# Designing a minibinder against a Uma2 family endonuclease

The target is a Uma2 family endonuclease from Cyanophyceae.

Target sequence: MQSIIQNPDSVKLIVEVVSTNWRDDYYNKLRDYEEMGIEEYWILDYAALGARKFIGNPKQPTIFVCHLVDGEYQMTSFTGNSPIVSPTFPQFNLSAQEIFDLAL

Starting binder: QPPRINRLYVYRDGERVLLARFDVREERLTIYLYEAATAETLTKAARLAVRLKRAGARLIAAGRDDRIHARLERIIAREFGL

Co-folded model of the target and the binder:
């Protein structure tokens, strides 16, 4: 598998859009990006595929923002009309709902 | 050799500056935001990501997996004026 990050020092934020192999995004990719020192990582679970412990019961579309703090990701979830907080891009001002609705 | 995905640039003083890259491999869609990216870049990338994934899913359901990359490239190009 060829690297999809050719210069990780230049990458500020990665978004993974969740697919049927959702465990990869929540576990493997999260661990990999944390170890690489990627400052911010988004899990964009637009189809609510993740496990209930992540996205709730009943399941709902969710965006997770992982922010690197002292070498460890701190994960925050955003659903509905709650404004998403991006530490890397503090002027970002959309909610999860606004992202998901505009894609329709 | 880069994958068959589009990159988002802006022109600054006659030079192209890379803002974002969309990587589509099989059923994975990954978006990289580079140092020159802004909150506007992230906004456009996030909105586009869901649209791309839904369009890809529709092609898979129609038995048109062979068209996924080309369709996604056209969507990216249209949305960013390429």
């Amino acid at each position: 598998m060829q690297s999809i990050i050719q210069n990780p020092d230049s990458v500020k934020l990665i978004v993974e859009v969740v697919s049927t192999n959702w465990r990869d995004d929540y576990y493997n990719k999260l661990r990999d990006y944390e170890e690489m020192g990627i400052e911010e990582y988004w899990i964009l679970d637009y189809a609510a595929l993740g496990a209930r412990k992540f996205i709730g019961n009943p399941k709902q579309p969710t965006i997770f923002v992982c922010h690197l703090v002292d070498g460890e990701y701190q994960m925050t979830s955003f659903t509905g009309n709650s404004p998403i907080v991006s530490p890397t891009f503090p002027q970002f001002n959309l909610s999860a709902q606004e992202i998901f609705d505009l894609a329709l | 050799q880069p994958p068959r995905i589009n990159r988002l640039y802006v022109y600054r003083d006659g030079e192209r500056v890379l803002l974002a890259r969309f990587d589509v491999r099989e059923e994975r869609l990954t978006i990289y935001l580079y140092e020159a990216a802004t909150a506007e870049t992230l906004t456009k990338a996030a909105r586009l990501a869901v649209r791309l994934k839904r369009a890809g899913a529709r092609l898979i359901a129609a038995g048109r997996d062979d068209r996924i990359h080309a369709r996604l490239e056209r969507i990216i190009a249209r949305e960013f004026g390429l």

All structures and binding outcomes here are computed predictions, not measurements.

## Design 1

Q: The starting binder is the first template, meaning the best design so far. What if it carries tryptophan in place of Tyr34, aspartate in place of Glu35 and leucine in place of Ala37? Together, the originals touch target Ser10, Val11, Lys12 and Phe89.

A: It ranks far lower. Binder Trp34 and Leu37 keep their partners, but Asp35 loses the backbone hydrogen bond to target Ser10. No single mutation can be blamed.

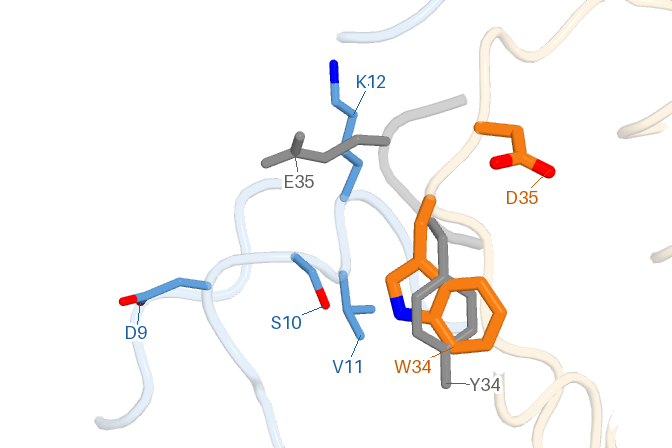
Tryptophan and aspartate in place of Tyr34 and Glu35 (old gray, new orange), beside target Ser10 and Val11 (blue). Here and below, any dashes link polar atoms that lie close in one sampled model; a bond that most other predictions lack is treated as absent in the text.

## Design 2

Q: Binder Leu42 nestles against target Leu13, Trp42, Phe89 and Phe92. How does asparagine fare in its place?

A: This design ranks far lower, with no reliable placement on the target. A polar amide probably sheds water here without finding hydrogen bonds to compensate.

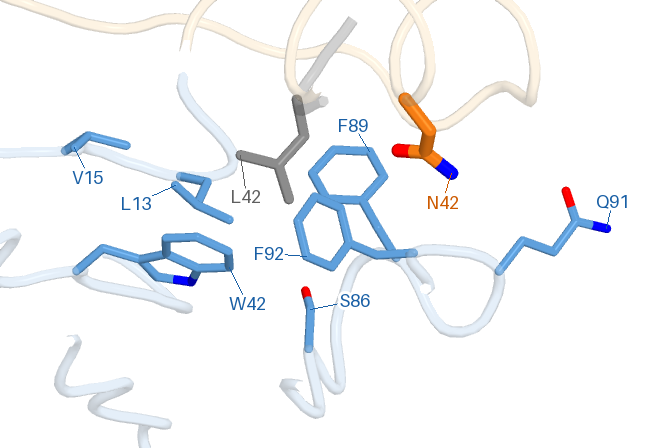
Asparagine in place of Leu42, overlaid on the template's pose near target Leu13, Trp42 and Phe92.

## Design 3

Q: What about proline in place of Glu35, a loop residue that bonds to target Ser10's backbone and touches target Lys12?

A: The rank is about unchanged, so the template stays. Proline lacks an amide hydrogen and the bond disappears, but its ring rests against both target residues, perhaps offsetting the loss.

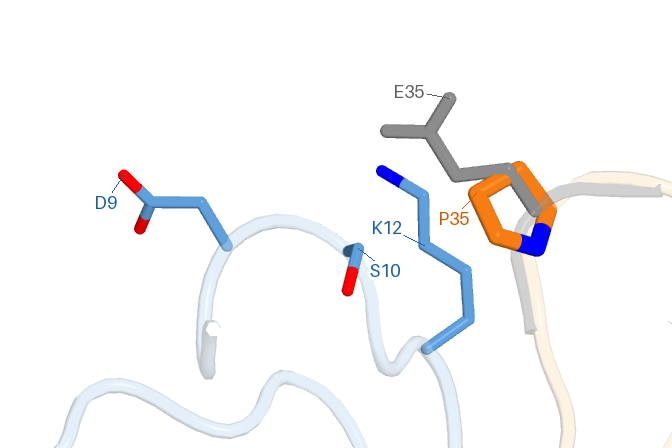
Proline in place of Glu35, beside target Ser10 and Lys12.

## Design 4

Q: Binder Glu27 hydrogen-bonds to target Thr20, Leu29 pairs with target Val17, and Arg54 meets target Tyr46, Phe100 and Leu104. What do threonine, isoleucine and phenylalanine do in their respective places?

A: The design ranks higher and becomes the template. Thr27 grazes target Ser19, Ile29 preserves the pairing, and Phe54 lies against target Tyr46. Contact between these aromatic rings may contribute.

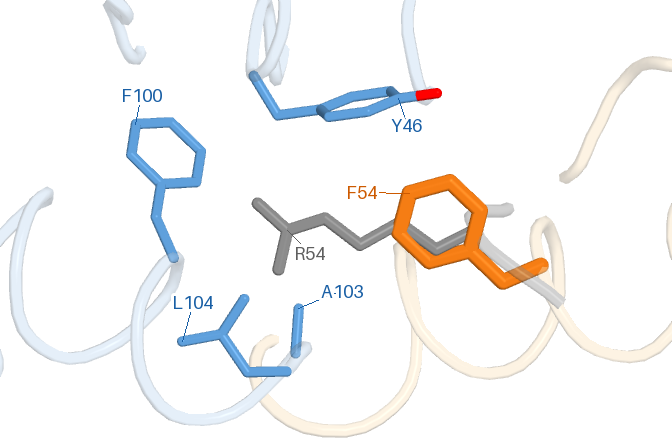
Phenylalanine in place of Arg54, near target Tyr46 and Phe100.

## Design 5

Q: Binder Arg28 forms a salt bridge with target Asp24, Leu33 pairs with target Lys12 and Leu13, Ala37 touches target Phe89, and Phe54 meets target Tyr46. What follows from leucine, glutamate, phenylalanine and glutamate in their respective places?

A: The result ranks far lower and has no dependable pose. Removing a salt bridge and putting charges against hydrophobic surfaces could both hurt.

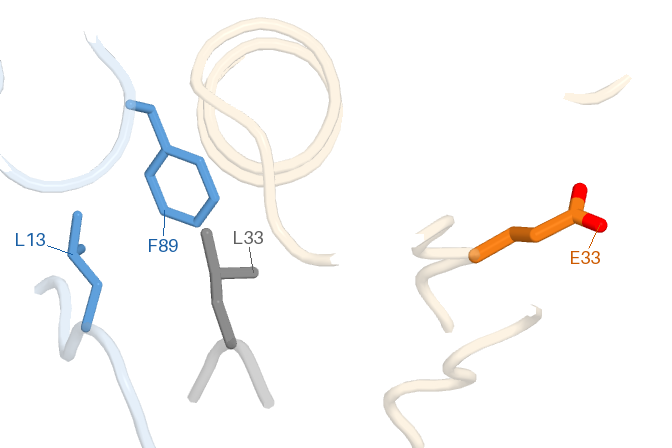
Glutamate in place of Leu33, overlaid on the template's pose near target Leu13 and Phe89.

## Design 6

Q: Binder Ile31 pairs with target Val15, Tyr34 covers target Ser10 and Val11, and Arg51 touches target Ala103. How do glutamate, methionine and tryptophan fare in their respective places?

A: They rank far lower, and the binder shifts. Glu31 and Met34 have no lasting partners, while Trp51 meets target Leu94, Ile99 and Leu102. A charge at position 31 may disrupt strand pairing.

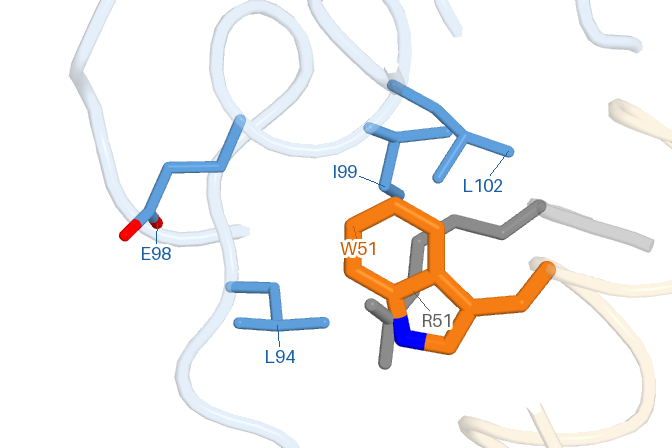
Tryptophan in place of Arg51 near target Leu94, Ile99 and Leu102, with the template overlaid on the new pose.

## Design 7

Q: Binder Ile31 and Glu35 make backbone bonds to target Val15 and Ser10, Arg47 touches target Leu102, and Ala49 grazes target Val17 and Leu44. What if histidine, lysine, histidine and leucine take their respective places?

A: The design ranks far lower, and no convincing complex emerges. Polar histidine may fit poorly at position 31, though the mutations cannot be separated.

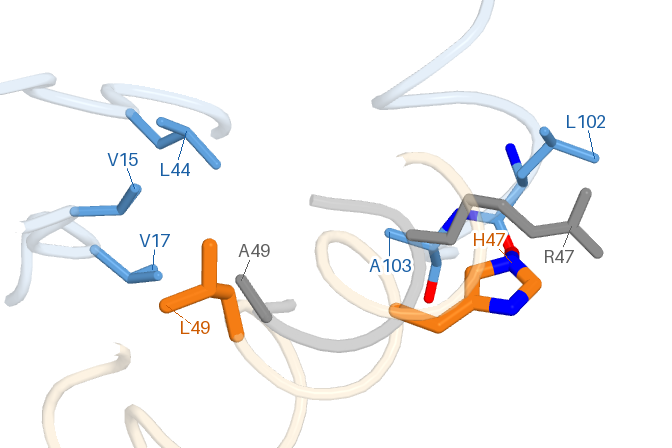
Histidine and leucine in place of Arg47 and Ala49, near target Val17, Leu44 and Leu102.

## Design 8

Q: Binder Leu33 pairs with target Lys12 and Leu13. On the first helix, Ala39 touches target Gln91, Thr43 meets target Leu94, and Ala49 skims target Val17 and Leu44. What about tyrosine, lysine, isoleucine and glutamine in their respective places?

A: This combination ranks far lower and docks differently. Tyr33 loses the pairing, Lys39 has no steady partner, Ile43 meets target Phe89, and Gln49 bonds to target Leu13's backbone. The added bulk may crowd the original fit.

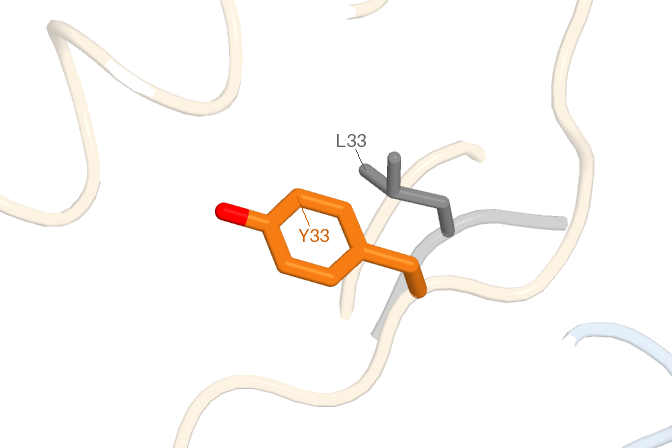
Tyrosine in place of Leu33, with the template overlaid on the new pose.

## Design 9

Q: Binder Arg67, on the second helix, has no stable contact with the target. What does leucine do in its place?

A: It ranks higher, giving a new template. Leu67 has no target partner either, so the contacts do not explain the gain.

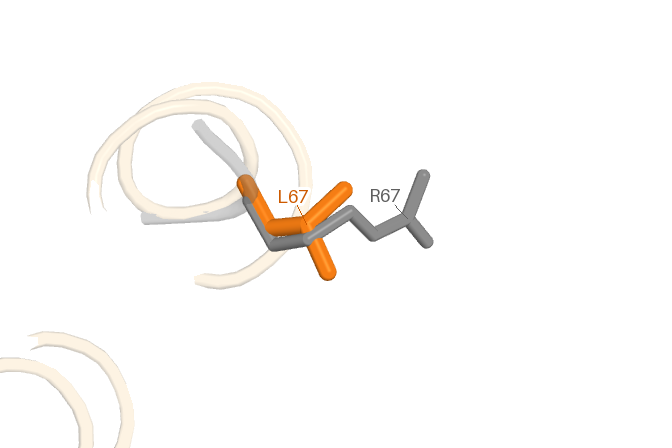
Leucine in place of Arg67, with no target residue nearby.

## Design 10

Q: Binder Ile29 holds target Val17 through backbone bonding and packing. What happens with leucine back in its place?

A: The two rank about level, and Ile29 stays. Leucine makes the same contacts, suggesting that either hydrophobic shape fits.

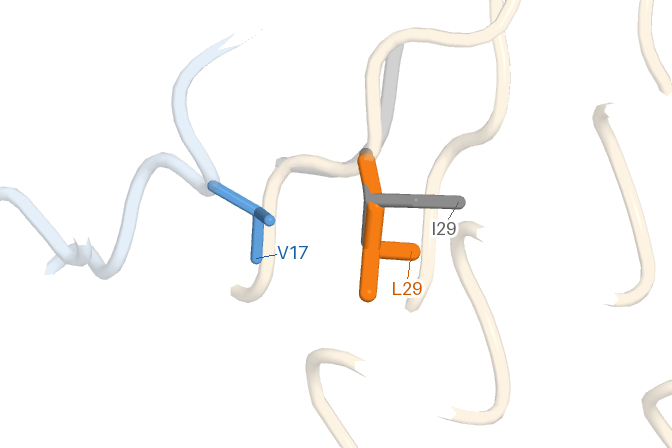
Leucine in place of Ile29, beside target Val17.

## Design 11

Q: Binder Arg25 lies near the like-charged target Lys29, Ala37 touches target Phe89, and Leu42 fills the hydrophobic patch around target Trp42. How do tyrosine, leucine and arginine fare in their respective places?

A: The design ranks far lower and changes pose. Of the three, only Arg42 holds a contact, with target Phe89. The cost of burying its charge is a plausible cause.

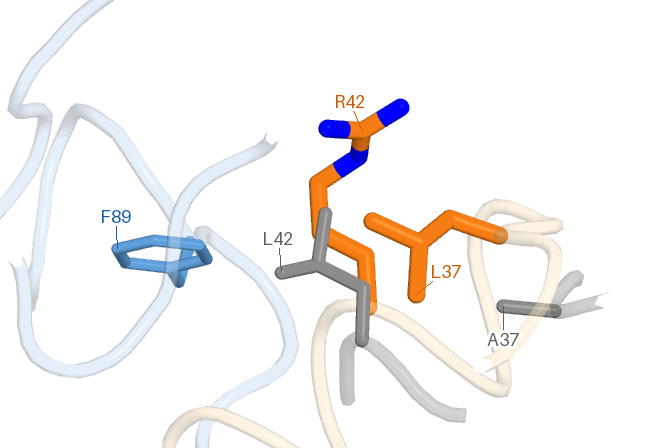
Arginine and leucine in place of Leu42 and Ala37 near target Phe89, with the template overlaid on the new pose.

## Design 12

Q: Binder Ile31 pairs with target Val15, Val50 touches target Tyr46 and Ala103, and Lys53 lies across target Val17 and Tyr46. What comes of tyrosine, alanine and leucine in their respective places?

A: They rank far lower, leaving the pose uncertain. Tyrosine may be too large for the strand's inner face, while alanine offers less packing surface.

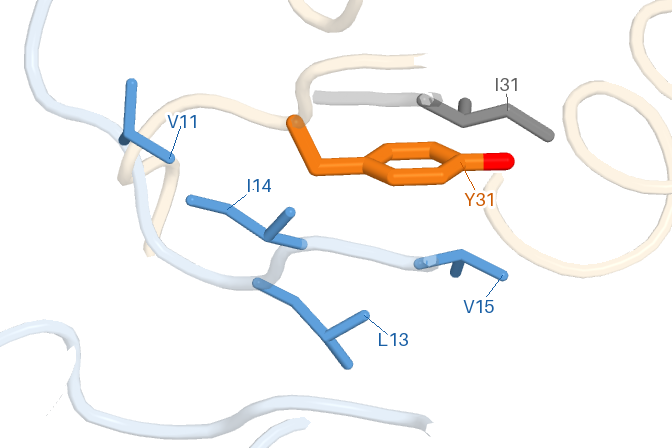
Tyrosine in place of Ile31, overlaid on the template's pose near target Leu13 and Val15.

## Design 13

Q: What happens with arginine back in place of Phe54, which rests on target Tyr46?

A: The reversal ranks lower. Arginine still reaches the tyrosine, so an aromatic ring seems a better partner than a flexible, charged chain. This supports a role for Phe54 in design 4.

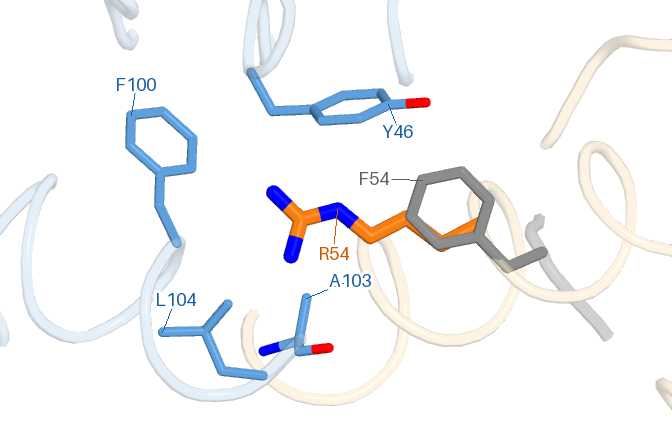
Arginine in place of Phe54, near target Tyr46 and Ala103.

## Design 14

Q: Binder Thr30 leans on and hydrogen-bonds to target Glu16. How does asparagine do in its place?

A: Asparagine ranks lower, although both contacts survive. The difference may lie in shape, since β-branched threonine favors a strand conformation more than asparagine does.

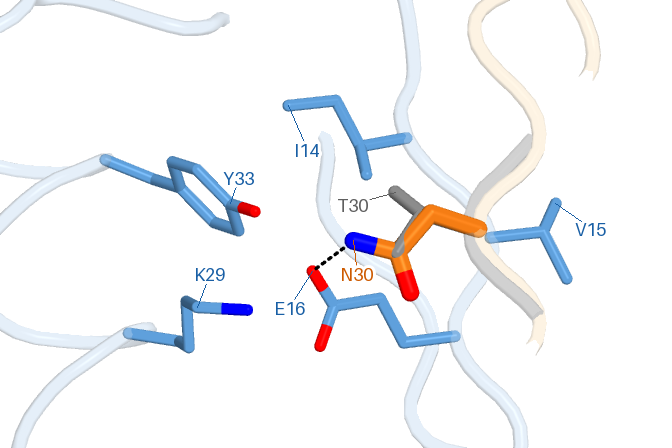
Asparagine in place of Thr30, near target Ile14 and Glu16.

## Design 15

Q: Binder Thr30 meets target Glu16, Leu33 meets target Lys12, Leu13 and Phe89, Tyr34 covers target Asp9 and Val11, and Arg47 touches target Leu102. What about serine, methionine, glutamate and methionine in their respective places?

A: Together they rank lower. Both methionines preserve the old contacts, and Met47 adds target Leu94. Ser30 keeps its hydrogen bond and Glu34 makes one to target Ser10, but both give up packing, which may explain the drop.

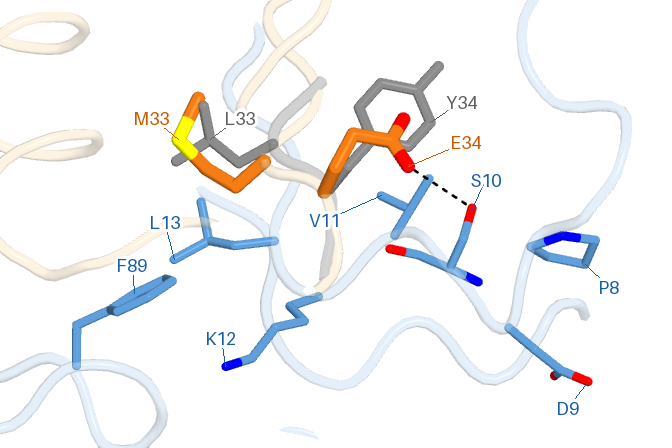
Methionine and glutamate in place of Leu33 and Tyr34, near target Ser10, Leu13 and Phe89.

## Design 16

Q: Binder Leu19 and Thr27 lack steady partners, Ile29 pairs with target Val17, and Val50 touches target Tyr46 and Ala103. What if tyrosine, glutamate, leucine and isoleucine take their respective places?

A: This design ranks higher and takes over as template. Tyr19 reaches target Ile4, Glu27 brushes target Ser19, Leu29 keeps the pairing, and Ile50 adds target Leu44 and Phe100. Fuller hydrophobic packing probably helps, though no mutation earns the credit alone.

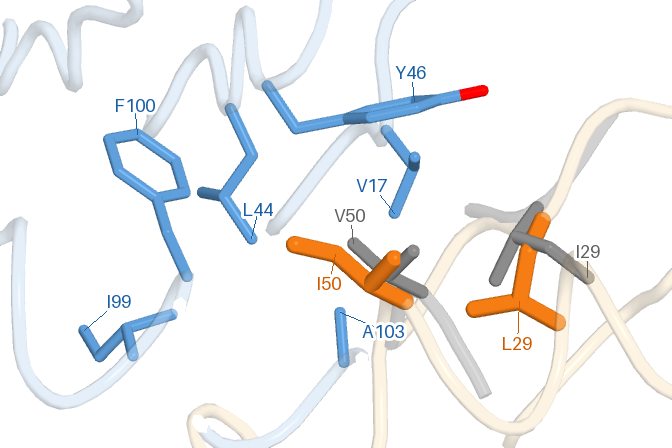
Isoleucine and leucine in place of Val50 and Ile29, near target Val17, Leu44 and Phe100.

## Design 17

Q: Binder Arg28 forms salt bridges with target Glu16, Asp24 and Asp25, Glu35 bonds to target Ser10's backbone, and Ala49 skims target Val15, Val17 and Leu44. How do isoleucine, glycine and leucine fare in their respective places?

A: The trio ranks far lower. Gly35 retains the bond and Leu49 packs more closely, but Ile28 has no lasting contact. Losing the salt bridges is the likeliest cause.

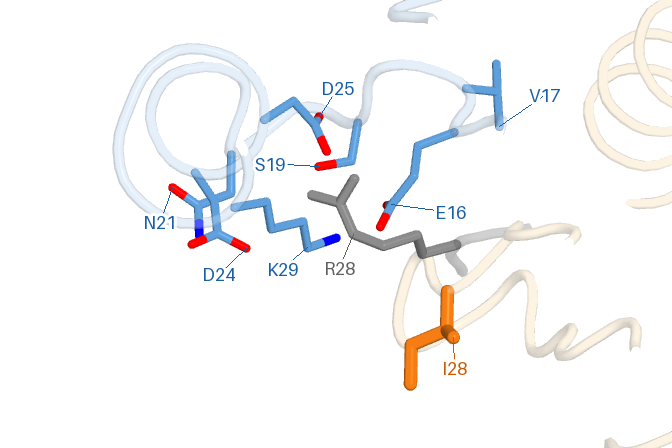
Isoleucine in place of Arg28, near target Glu16, Asp24 and Asp25.

## Design 18

Q: Binder Arg28 engages that acidic cluster, Thr30 bonds to target Glu16, Tyr34 covers target Ser10 and Val11, and Arg51 grazes target Leu102 and Ala103. What follows from tryptophan, aspartate, tryptophan and methionine in their respective places?

A: The design ranks far lower. Trp34 keeps its partners and Met51 stays peripheral. Trp28 forfeits the salt bridges while Asp30 brings negative charge beside target Glu16, so a poorer charge match probably contributes.

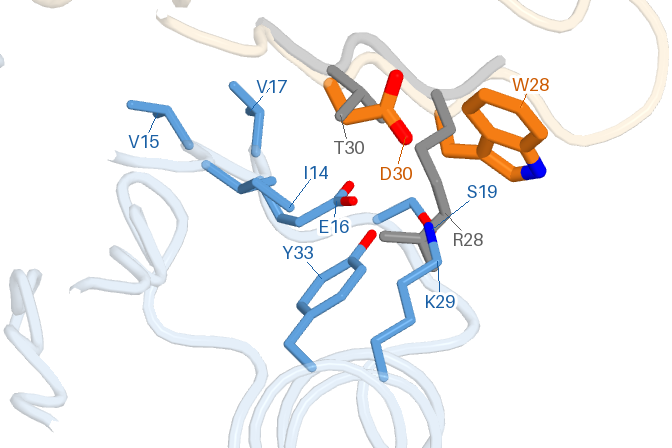
Tryptophan and aspartate in place of Arg28 and Thr30, near target Glu16 and Lys29.

## Design 19

Q: Binder Tyr32 touches target Ile4, Ile5, Val11 and Ile14, Tyr34 covers target Ser10 and Val11, and Leu42 fills the hydrophobic patch. What about phenylalanine, proline and threonine in their respective places?

A: The rank hardly moves, and the template stays. Phe32 keeps target Val11 and Ile14, Pro34 makes only glancing contact, and Thr42 retains target Phe89 and Phe92. Threonine's methyl group may provide packing that asparagine lacks in design 2.

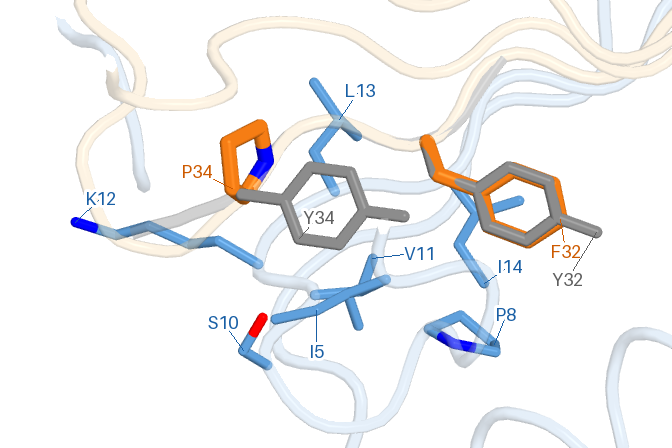
Phenylalanine and proline in place of Tyr32 and Tyr34, near target Val11 and Ile14.

## What the predictions favor

Design 16 is the overall best, ranking far higher than the start, with a confidently predicted interface. It differs from the starting binder at Tyr19, Ile50, Phe54 and Leu67.

Final binder: QPPRINRLYVYRDGERVLYARFDVREERLTIYLYEAATAETLTKAARLAIRLKFAGARLIAAGRDDLIHARLERIIAREFGL

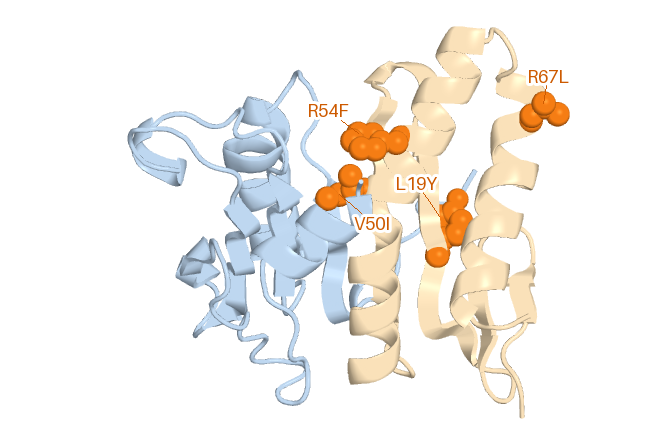
The final complex, with the target pale blue, the binder pale orange and side chains that differ from the start as orange spheres.

The predictions favor a binder strand whose backbone pairs with target Lys12, Leu13, Val15 and Val17. The best designs use leucine or isoleucine at binder position 29, isoleucine at 31 and leucine at 33. On the strand's other face, they favor Arg28 for the target's acidic cluster, Thr30 for target Glu16, and an aromatic ring at 32.

The binder's first helix supplies hydrophobic packing: Leu42 against target Phe89 and Phe92, with Ile50 and Phe54 around target Tyr46. Away from the interface, binder Leu67 also helps, for unclear reasons.

The clearest things to avoid are asparagine at binder position 30 or 42 and arginine at 54. Evidence from combined mutations also argues against removing Arg28, putting an acid at 30, placing charge at 31, 33 or 42, and fitting large rings at 31 or 33.